Target, a LuxR family transcriptional regulator from Cryobacterium: MDVLTEREIEVLRSVAHGCSTAEIAAGLFISYAATKTHVRLLLTKLSARDRAQLVVLAFENSNVSPETPDARRHS

Starting antibody Fv, with heavy (HC) and light (LC) chains each numbered sequentially: VH: QVKLQQSGAEFVKAGASVKLSCKTSGYSISDQDIHWVKQSPGQGLEWIGEIDNYEDIINYNQKFKGKATLTVDKSSSTAYMHLNSLTSEDSAVYYCTSQVNTTDSWGQGTTVTVSS VL: DIELTQSPLSLPVSLGDQASISCTSSQSLVDRDGNLFLHWYLQKPGQSPKLLIYTASNRESGVPDRFSGSGSGTDFTLKISRVEAADLGIYFCSQNMEDPLTFGGGTKLEIK

Predicted complex (target, then binder):
Amino acid sequence: MDVLTEREIEVLRSVAHGCSTAEIAAGLFISYAATKTHVRLLLTKLSARDRAQLVVLAFENSNVSPETPDARRHS
Amino acid sequence: QVKLQQSGAEFVKAGASVKLSCKTSGYSISDQDIHWVKQSPGQGLEWIGEIDNYEDIINYNQKFKGKATLTVDKSSSTAYMHLNSLTSEDSAVYYCTSQVNTTDSWGQGTTVTVSS
Amino acid sequence: DIELTQSPLSLPVSLGDQASISCTSSQSLVDRDGNLFLHWYLQKPGQSPKLLIYTASNRESGVPDRFSGSGSGTDFTLKISRVEAADLGIYFCSQNMEDPLTFGGGTKLEIK
Repeated sequence: MDVLTEREIEVLRSVAHGCSTAEIAAGLFISYAATKTHVRLLLTKLSARDRAQLVVLAFENSNVSPETPDARRHS
Repeated sequence: QVKLQQSGAEFVKAGASVKLSCKTSGYSISDQDIHWVKQSPGQGLEWIGEIDNYEDIINYNQKFKGKATLTVDKSSSTAYMHLNSLTSEDSAVYYCTSQVNTTDSWGQGTTVTVSS
Repeated sequence: DIELTQSPLSLPVSLGDQASISCTSSQSLVDRDGNLFLHWYLQKPGQSPKLLIYTASNRESGVPDRFSGSGSGTDFTLKISRVEAADLGIYFCSQNMEDPLTFGGGTKLEIK
């Protein structure tokens, strides 16, 4: 895994905890559009196909506790 | 690869409405963020709004609230944009675009021509 | 709304030349952590726009390394080191730091 910045780690943890884009934006005090840019950058940096794979990578790298809120899933 | 196929050109009279379609393939529409963009001669590119199909959220440019309505039919993998009360100022090329993971894909555009 | 101003409006070049396009934002497009929210698109004649550069300096997949982006704050530059015929068209900058998303007015890269 590439080295992540503090902001990238915060976004990854939020995604893994099941936070919506709006919740991440509010929690990090950034816009909805900027939040989607951060997710896109994480997908690129981690070579992940989608947000579900980001969650997997977060737990595999011990970035997140399993007691997090429900994650959104895509089919 | 995400592919976007837009509906054909529209030739309509002022005051009418039109519904444009944008069919996606190659990736689940539920994972796509679909944006709509207007390109007018001399006015360049204007963002109309988006549907975030993962979160089921719709955001509009305030300029287009009341003019444009964005919807999606996930079962047919098709996004739609309804434009009401058309005027000559609505004559433009309209694009749908999809952002999924790192991909930024654009449809071929739909030309709308409004006659008086 | 964040206004993006591009310069020049028209840029005539010979093939093999370097080209440089400027985009200036009415507000800073950098956040507290140094992240940049300025992107570049190319629209070739008769085609839809295509993303070239995201976050000021990162090339989209398949974009040749003769394209480079730079800048921060309010001032951004796109450079093409050796212009090829395939590079001709209209270049747009765009921002997604704030809604509504906005675009620059465009720079037409054309043959002298």

All structures and outcomes here were predicted by a model, and none was tested experimentally.

Trial 1 made LC D99F in CDR-L3, where the aspartate had only grazed target Ala33. The model suggested that the mutation left affinity far higher than before. The phenylalanine lay against target Tyr32 and Ala33, a patch that probably suited a ring better than a carboxylate. The binder also shifted, bringing HC Tyr27 to target Arg49 and HC Asp33 into a salt bridge with target Arg40. This design became the reference, the best so far and the base for further mutations.

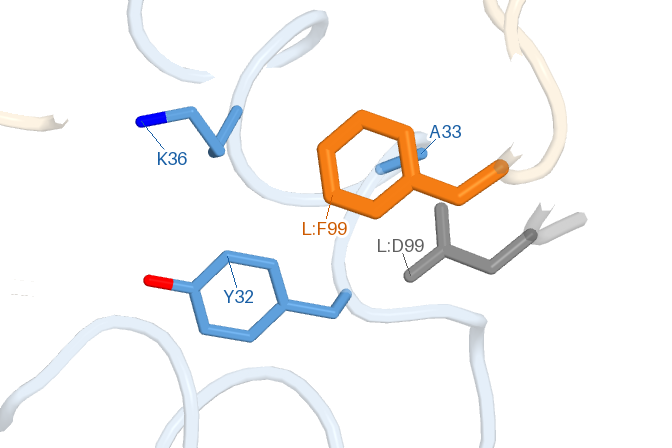
LC D99F, with the old side chain in gray, the new one in orange, and target Tyr32, Ala33 and Lys36 in blue. The close-ups each come from a single predicted structure, whose polar contacts are dashed; the text follows the consensus of the predictions, so the two can differ.

Trial 2 paired LC D33K and LC N35I in CDR-L1. The aspartate had formed a salt bridge with target Arg7, and the asparagine had touched target His38. Relative to the reference, predicted affinity was about the same, and the pair was not kept. The lysine bridged to target Glu10, while the isoleucine met target Arg7, His38 and Leu41. These gains may have offset the lost bridge.

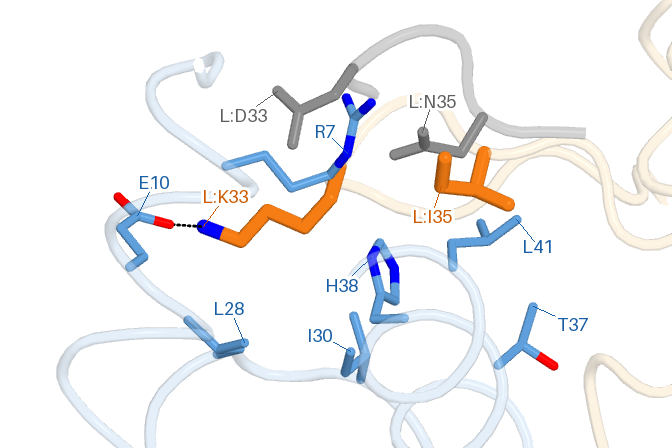
LC D33K and LC N35I near target Arg7, Glu10, Leu28, His38 and Leu41.

Trial 3 combined LC R32I and LC F37Y in CDR-L1. The arginine had sat near the like charge of target Arg7, and the phenylalanine against target Ala34, Thr37 and His38. What the pair did in the model was reduce binding. The isoleucine hardly reached the target, and the tyrosine hydrogen-bonded to target His38, which lost its contact with LC Asn35. The hydroxyl may have disturbed a close fit, though neither mutation was tested alone.

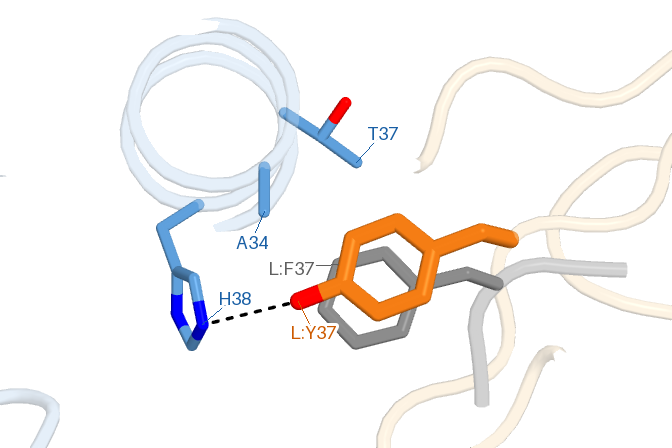
LC F37Y beside target Ala34, Thr37 and His38.

Trial 4 made HC D33P in CDR-H1, replacing an aspartate that bridged to target Lys36 and Arg40. When the binder carried this mutation, its predicted affinity fell. Proline only brushed target Lys36, and the loss of charge pairing was the likely cost, perhaps along with a change in loop shape.

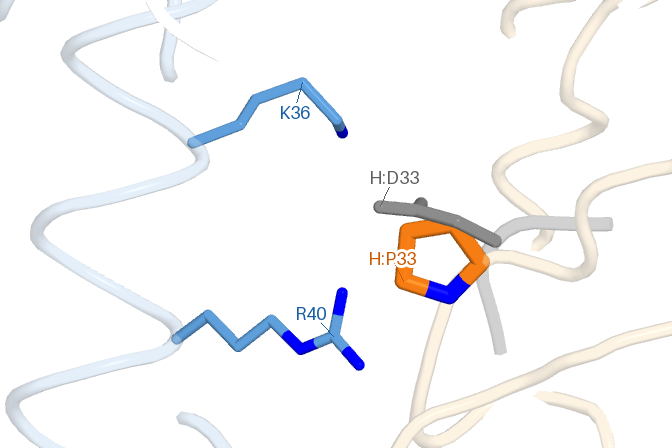
HC D33P with target Lys36 and Arg40.

Trial 5 made HC E55F in CDR-H2. The glutamate had rested on target Ser20 and Thr21, hydrogen-bonded to target Thr21 and Tyr32, and bridged to target Arg51. Under this mutation, computed affinity moved sharply downward. The model could not place the binder with confidence, so the new contacts were unknown, but a phenyl ring presumably could not replace that polar network.

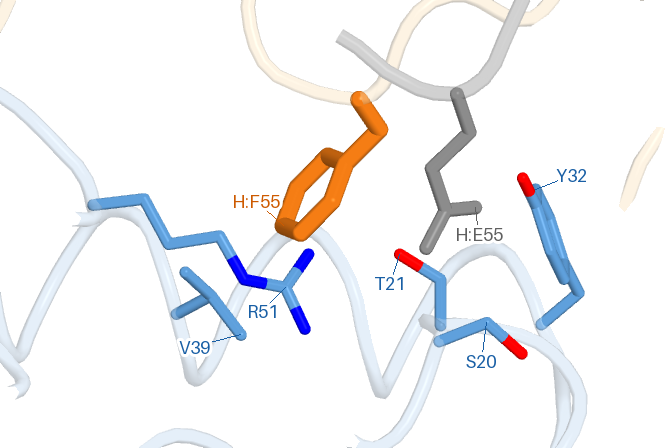
HC E55F with target Ser20, Thr21, Tyr32 and Arg51.

Trial 6 made LC D33N, changing a salt-bridge partner of target Arg7 into an amide. Introduced into the reference, it was a large setback for predicted binding. The asparagine still touched target Arg7, but without the bridge. Together with trial 2, this suggested that losing the bridge was costly unless other contacts replaced it.

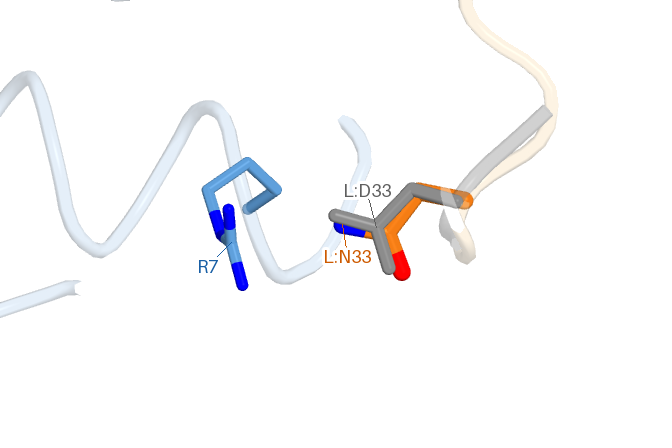
LC D33N beside target Arg7.

Trial 7 joined HC E50K in CDR-H2 with LC F37Y. The glutamate had bridged to target Lys36, and the phenylalanine had covered target Ala34, Thr37 and His38. The model suggested that the pair left affinity far lower, and it found no reliable binding arrangement. Repulsion between the new lysine and target Lys36 was a plausible cause, although the tyrosine may have contributed.

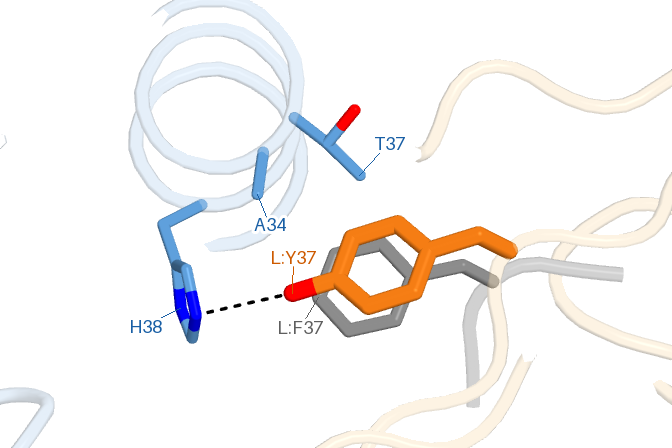
LC F37Y with target Ala34, Thr37 and His38.

Trial 8 made HC T102D in CDR-H3, where threonine had touched target Leu41 and hydrogen-bonded to target Thr44. Relative to the reference, predicted affinity was lowered. The aspartate still touched target Thr44 but lost the hydrogen bonds and the leucine contact. A charge probably fitted poorly on this partly nonpolar stretch of helix.

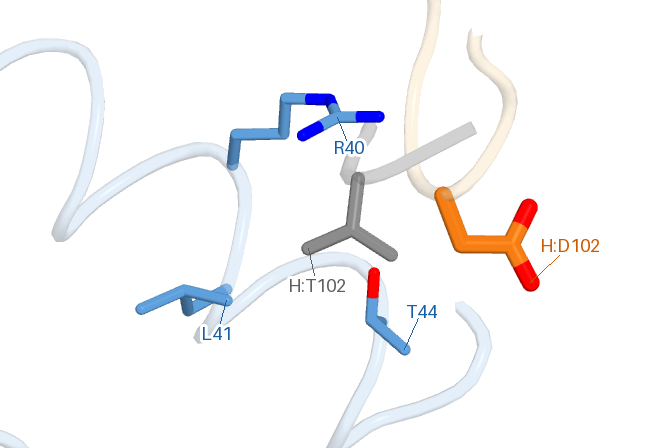
HC T102D with target Arg40, Leu41 and Thr44.

Trial 9 made HC T102V, replacing the same threonine beside target Leu41 and Thr44. What this did in the model was boost binding, and the design became the reference. Valine fitted against target Arg40, Leu41 and Thr44 and kept the backbone hydrogen bond to the last of these. Valine resembles threonine with a methyl in place of the hydroxyl, so the site appeared to value nonpolar contact over a side-chain hydrogen bond.

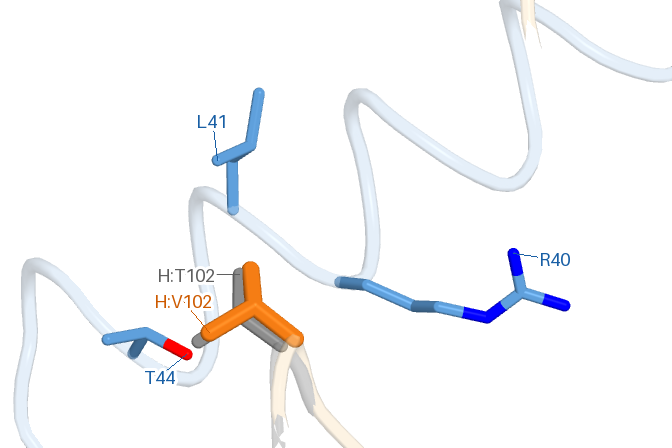
HC T102V with target Arg40, Leu41 and Thr44.

Trial 10 made HC D31Y in CDR-H1, where the aspartate had been close to the like charge of target Asp50. Under this mutation, computed affinity hardly moved, and the reference stood. The tyrosine lay against target Asp50 and Ala52, but HC Tyr27 lost its hydrogen bond to the backbone of target Arg49. Gains and losses may have cancelled.

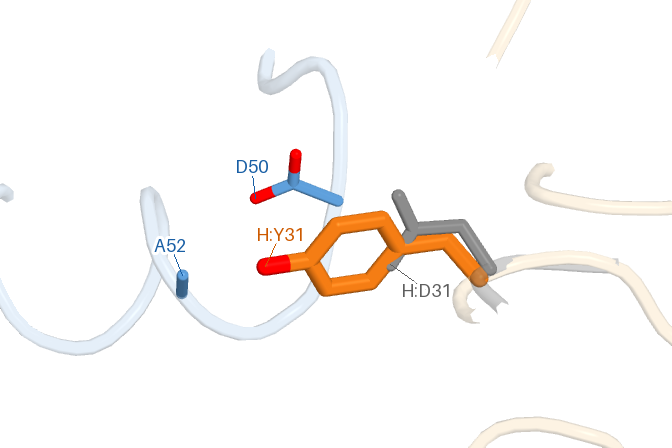
HC D31Y near target Asp50 and Ala52.

Trial 11 combined HC D52N in CDR-H2 with LC Y54V in the framework. The aspartate had bridged to target Lys36, and the tyrosine had leaned on target Leu41. Introduced together, they were a large setback for predicted binding. The asparagine hydrogen-bonded to target Tyr32 in place of the bridge, and the shorter valine made no lasting contact. Either loss could have been responsible.

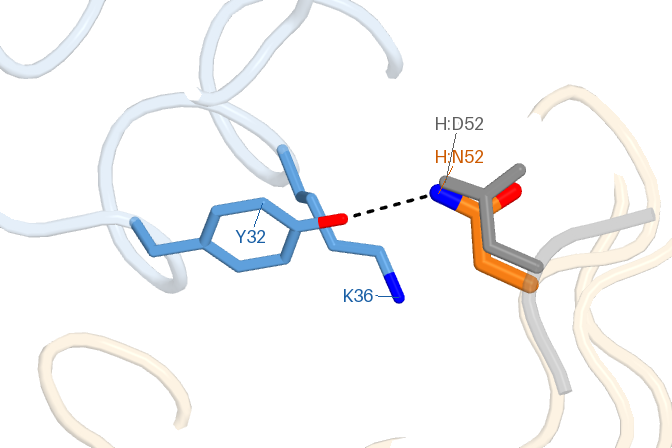
HC D52N with target Tyr32 and Lys36.

Trial 12 made HC D52S and HC E55M, removing the acids that bridged to target Lys36 and Arg51, respectively. The glutamate had also hydrogen-bonded to target Thr21. The model suggested that the pair left affinity far lower. No trustworthy complex emerged, but as in trial 5, CDR-H2 seemed to depend on its negative charges.

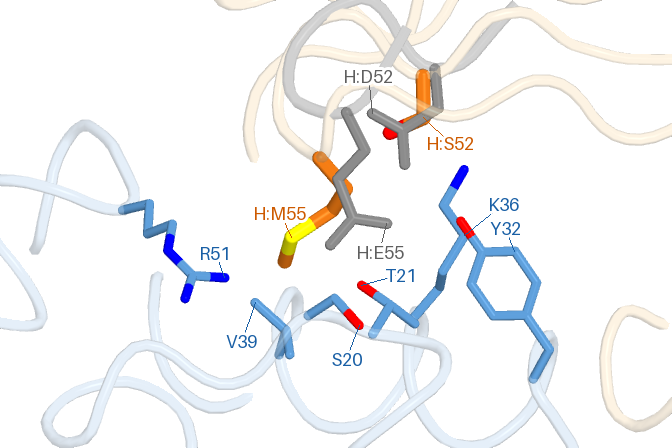
HC D52S and HC E55M near target Ser20, Thr21, Tyr32, Lys36 and Arg51.

Trial 13 paired LC R32S with LC N96D in CDR-L3. The arginine had been near target Arg7, and the asparagine had hydrogen-bonded to target Thr37. Relative to the reference, predicted affinity was essentially unchanged, and neither was kept. The serine scarcely met the target, while the aspartate preserved the hydrogen bonds and added a salt bridge to target Arg40. The contacts did not explain why no gain followed.

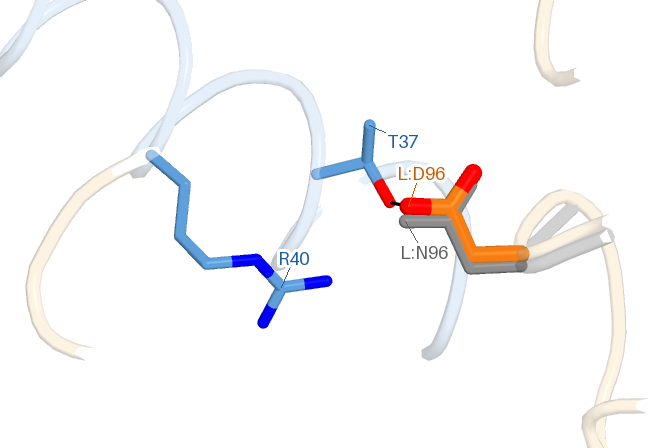
LC N96D with target Thr37 and Arg40.

Trial 14 paired LC N96D, beside target Thr37, with HC Q99V in CDR-H3, where glutamine had hydrogen-bonded to target Arg40. When the binder carried both, its predicted affinity fell. The valine touched that arginine without a hydrogen bond, and the aspartate held target Thr37 but formed no salt bridge. Target Arg40 thus lost a polar partner and gained none, which may have been the cost.

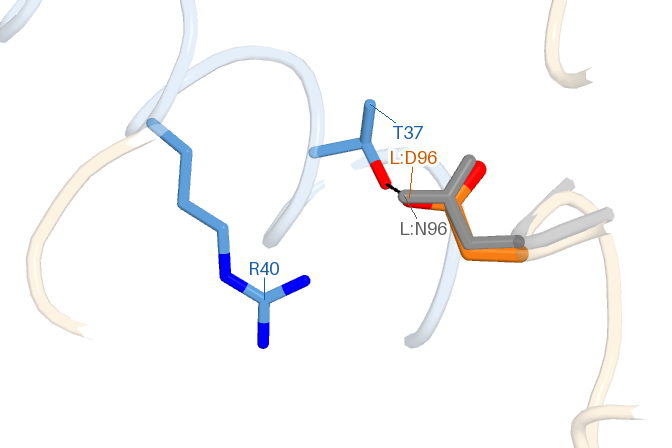
LC N96D beside target Thr37 and Arg40.

Trial 15 made LC R32D, reversing a positive charge near target Arg7. Under this mutation, computed affinity stayed about level, and the reference was retained. The aspartate found no stable partner, suggesting that this position lay too far toward the rim to matter much.

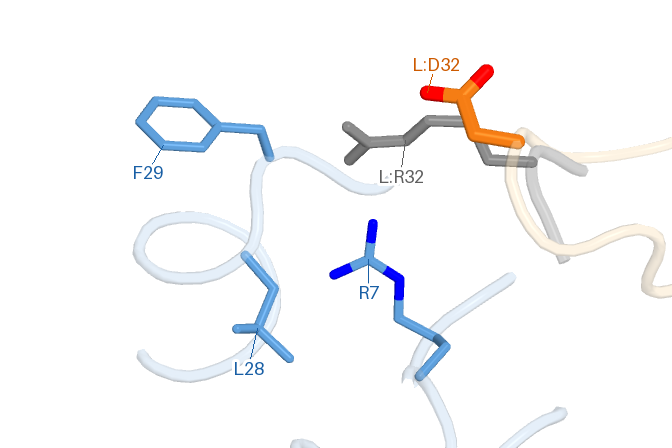
LC R32D with target Arg7, Leu28 and Phe29.

Trial 16 combined HC Y27D in CDR-H1 with HC Q99E. The tyrosine had lain against target Arg49 and hydrogen-bonded to its backbone, and the glutamine had hydrogen-bonded to target Arg40. Introduced together, they were a setback for predicted binding. The glutamate bridged to target Arg40, but the aspartate lost touch with the target. Removing the ring may have outweighed the new bridge, though the effects were not separated.

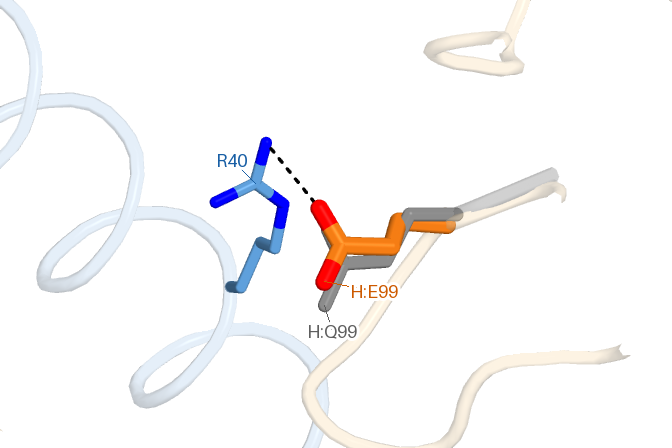
HC Q99E beside target Arg40.

Trial 17 made LC N35T and LC N96D, replacing asparagines that had contacted target His38 and Thr37, respectively. The model suggested that the pair left affinity higher, and both entered the reference. The threonine stayed against target His38, while the aspartate kept a hydrogen bond to target Thr37 and bridged to target Arg40. HC Asp52 and HC Ile57 also gained contact with target Tyr32. Since the same bridge had brought no net gain in trial 13, the benefit may have come from the threonine or from the combination.

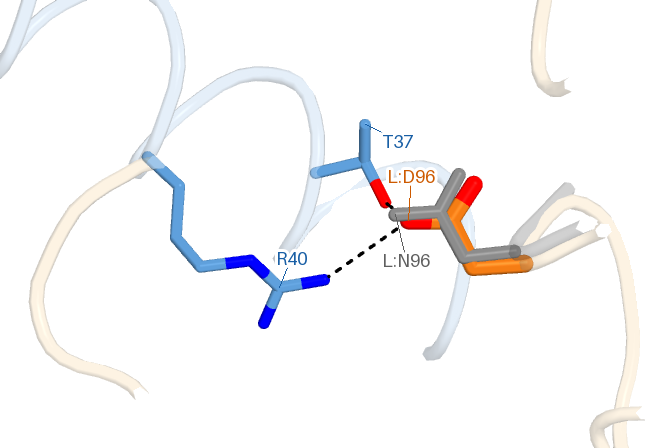
LC N96D near target Thr37 and Arg40.

Trial 18 made LC D31E in CDR-L1, where the aspartate had bridged to target Arg7 and hydrogen-bonded to target His38. Relative to the reference, predicted affinity was about the same, and the mutation was not kept. The longer glutamate preserved both interactions and reached target Ile30, while HC Glu55 lost its bridge to target Arg51 amid other small exchanges. Either acid seemed adequate here.

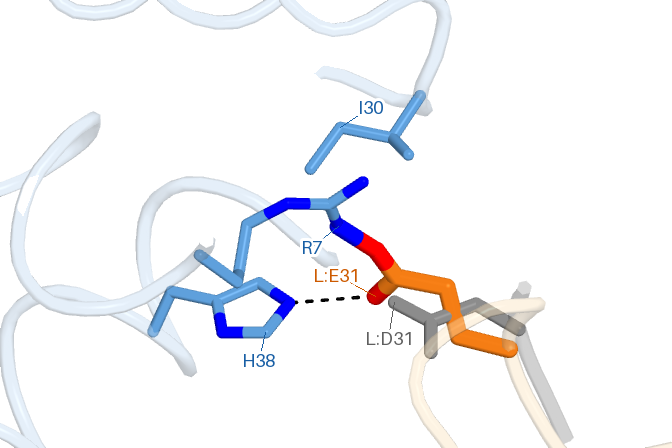
LC D31E with target Arg7, Ile30 and His38.

The best design overall came from trial 17 and carried HC T102V, LC N35T, LC N96D and LC D99F. It was predicted to bind far better than the starting antibody, with a confidently modelled interface.

Final design: VH: QVKLQQSGAEFVKAGASVKLSCKTSGYSISDQDIHWVKQSPGQGLEWIGEIDNYEDIINYNQKFKGKATLTVDKSSSTAYMHLNSLTSEDSAVYYCTSQVNVTDSWGQGTTVTVSS VL: DIELTQSPLSLPVSLGDQASISCTSSQSLVDRDGTLFLHWYLQKPGQSPKLLIYTASNRESGVPDRFSGSGSGTDFTLKISRVEAADLGIYFCSQDMEFPLTFGGGTKLEIK

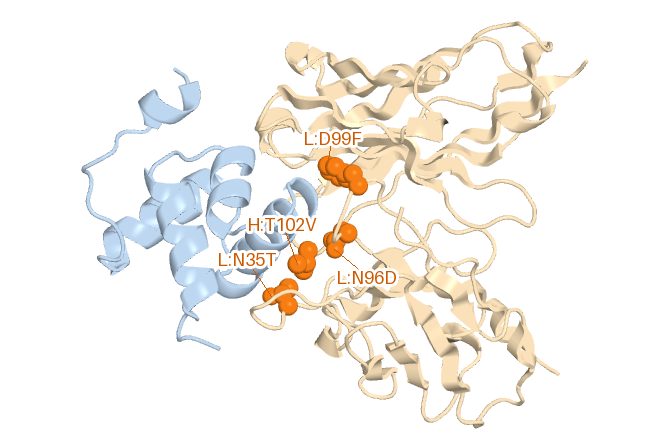
The final complex, with the target in pale blue, the binder in pale orange and the mutated side chains as orange spheres.

The predictions favored acidic side chains facing the target's basic residues. HC Asp33, Glu50 and Asp52 surrounded target Lys36, HC Asp33 and LC Asp96 paired with target Arg40, and HC Glu55 engaged target Arg51 and Thr21. LC Asp31 and Asp33 faced target Arg7. Alongside these charges, the model preferred an aromatic ring at LC 99 for target Tyr32 and Ala33, and a small branched nonpolar residue at HC 102 for target Leu41 and Thr44. LC Asp96 was part of a gain only when accompanied by LC Thr35.

The predictions disfavored stripping the heavy-chain acids at these sites, neutralizing LC Asp33 without compensation, and putting an acid at HC 102. Less directly, paired mutations argued for keeping the rings of HC Tyr27, LC Phe37 and LC Tyr54, and the polar HC Gln99. Relieving like charges at HC 31 or LC 32 brought no predicted benefit.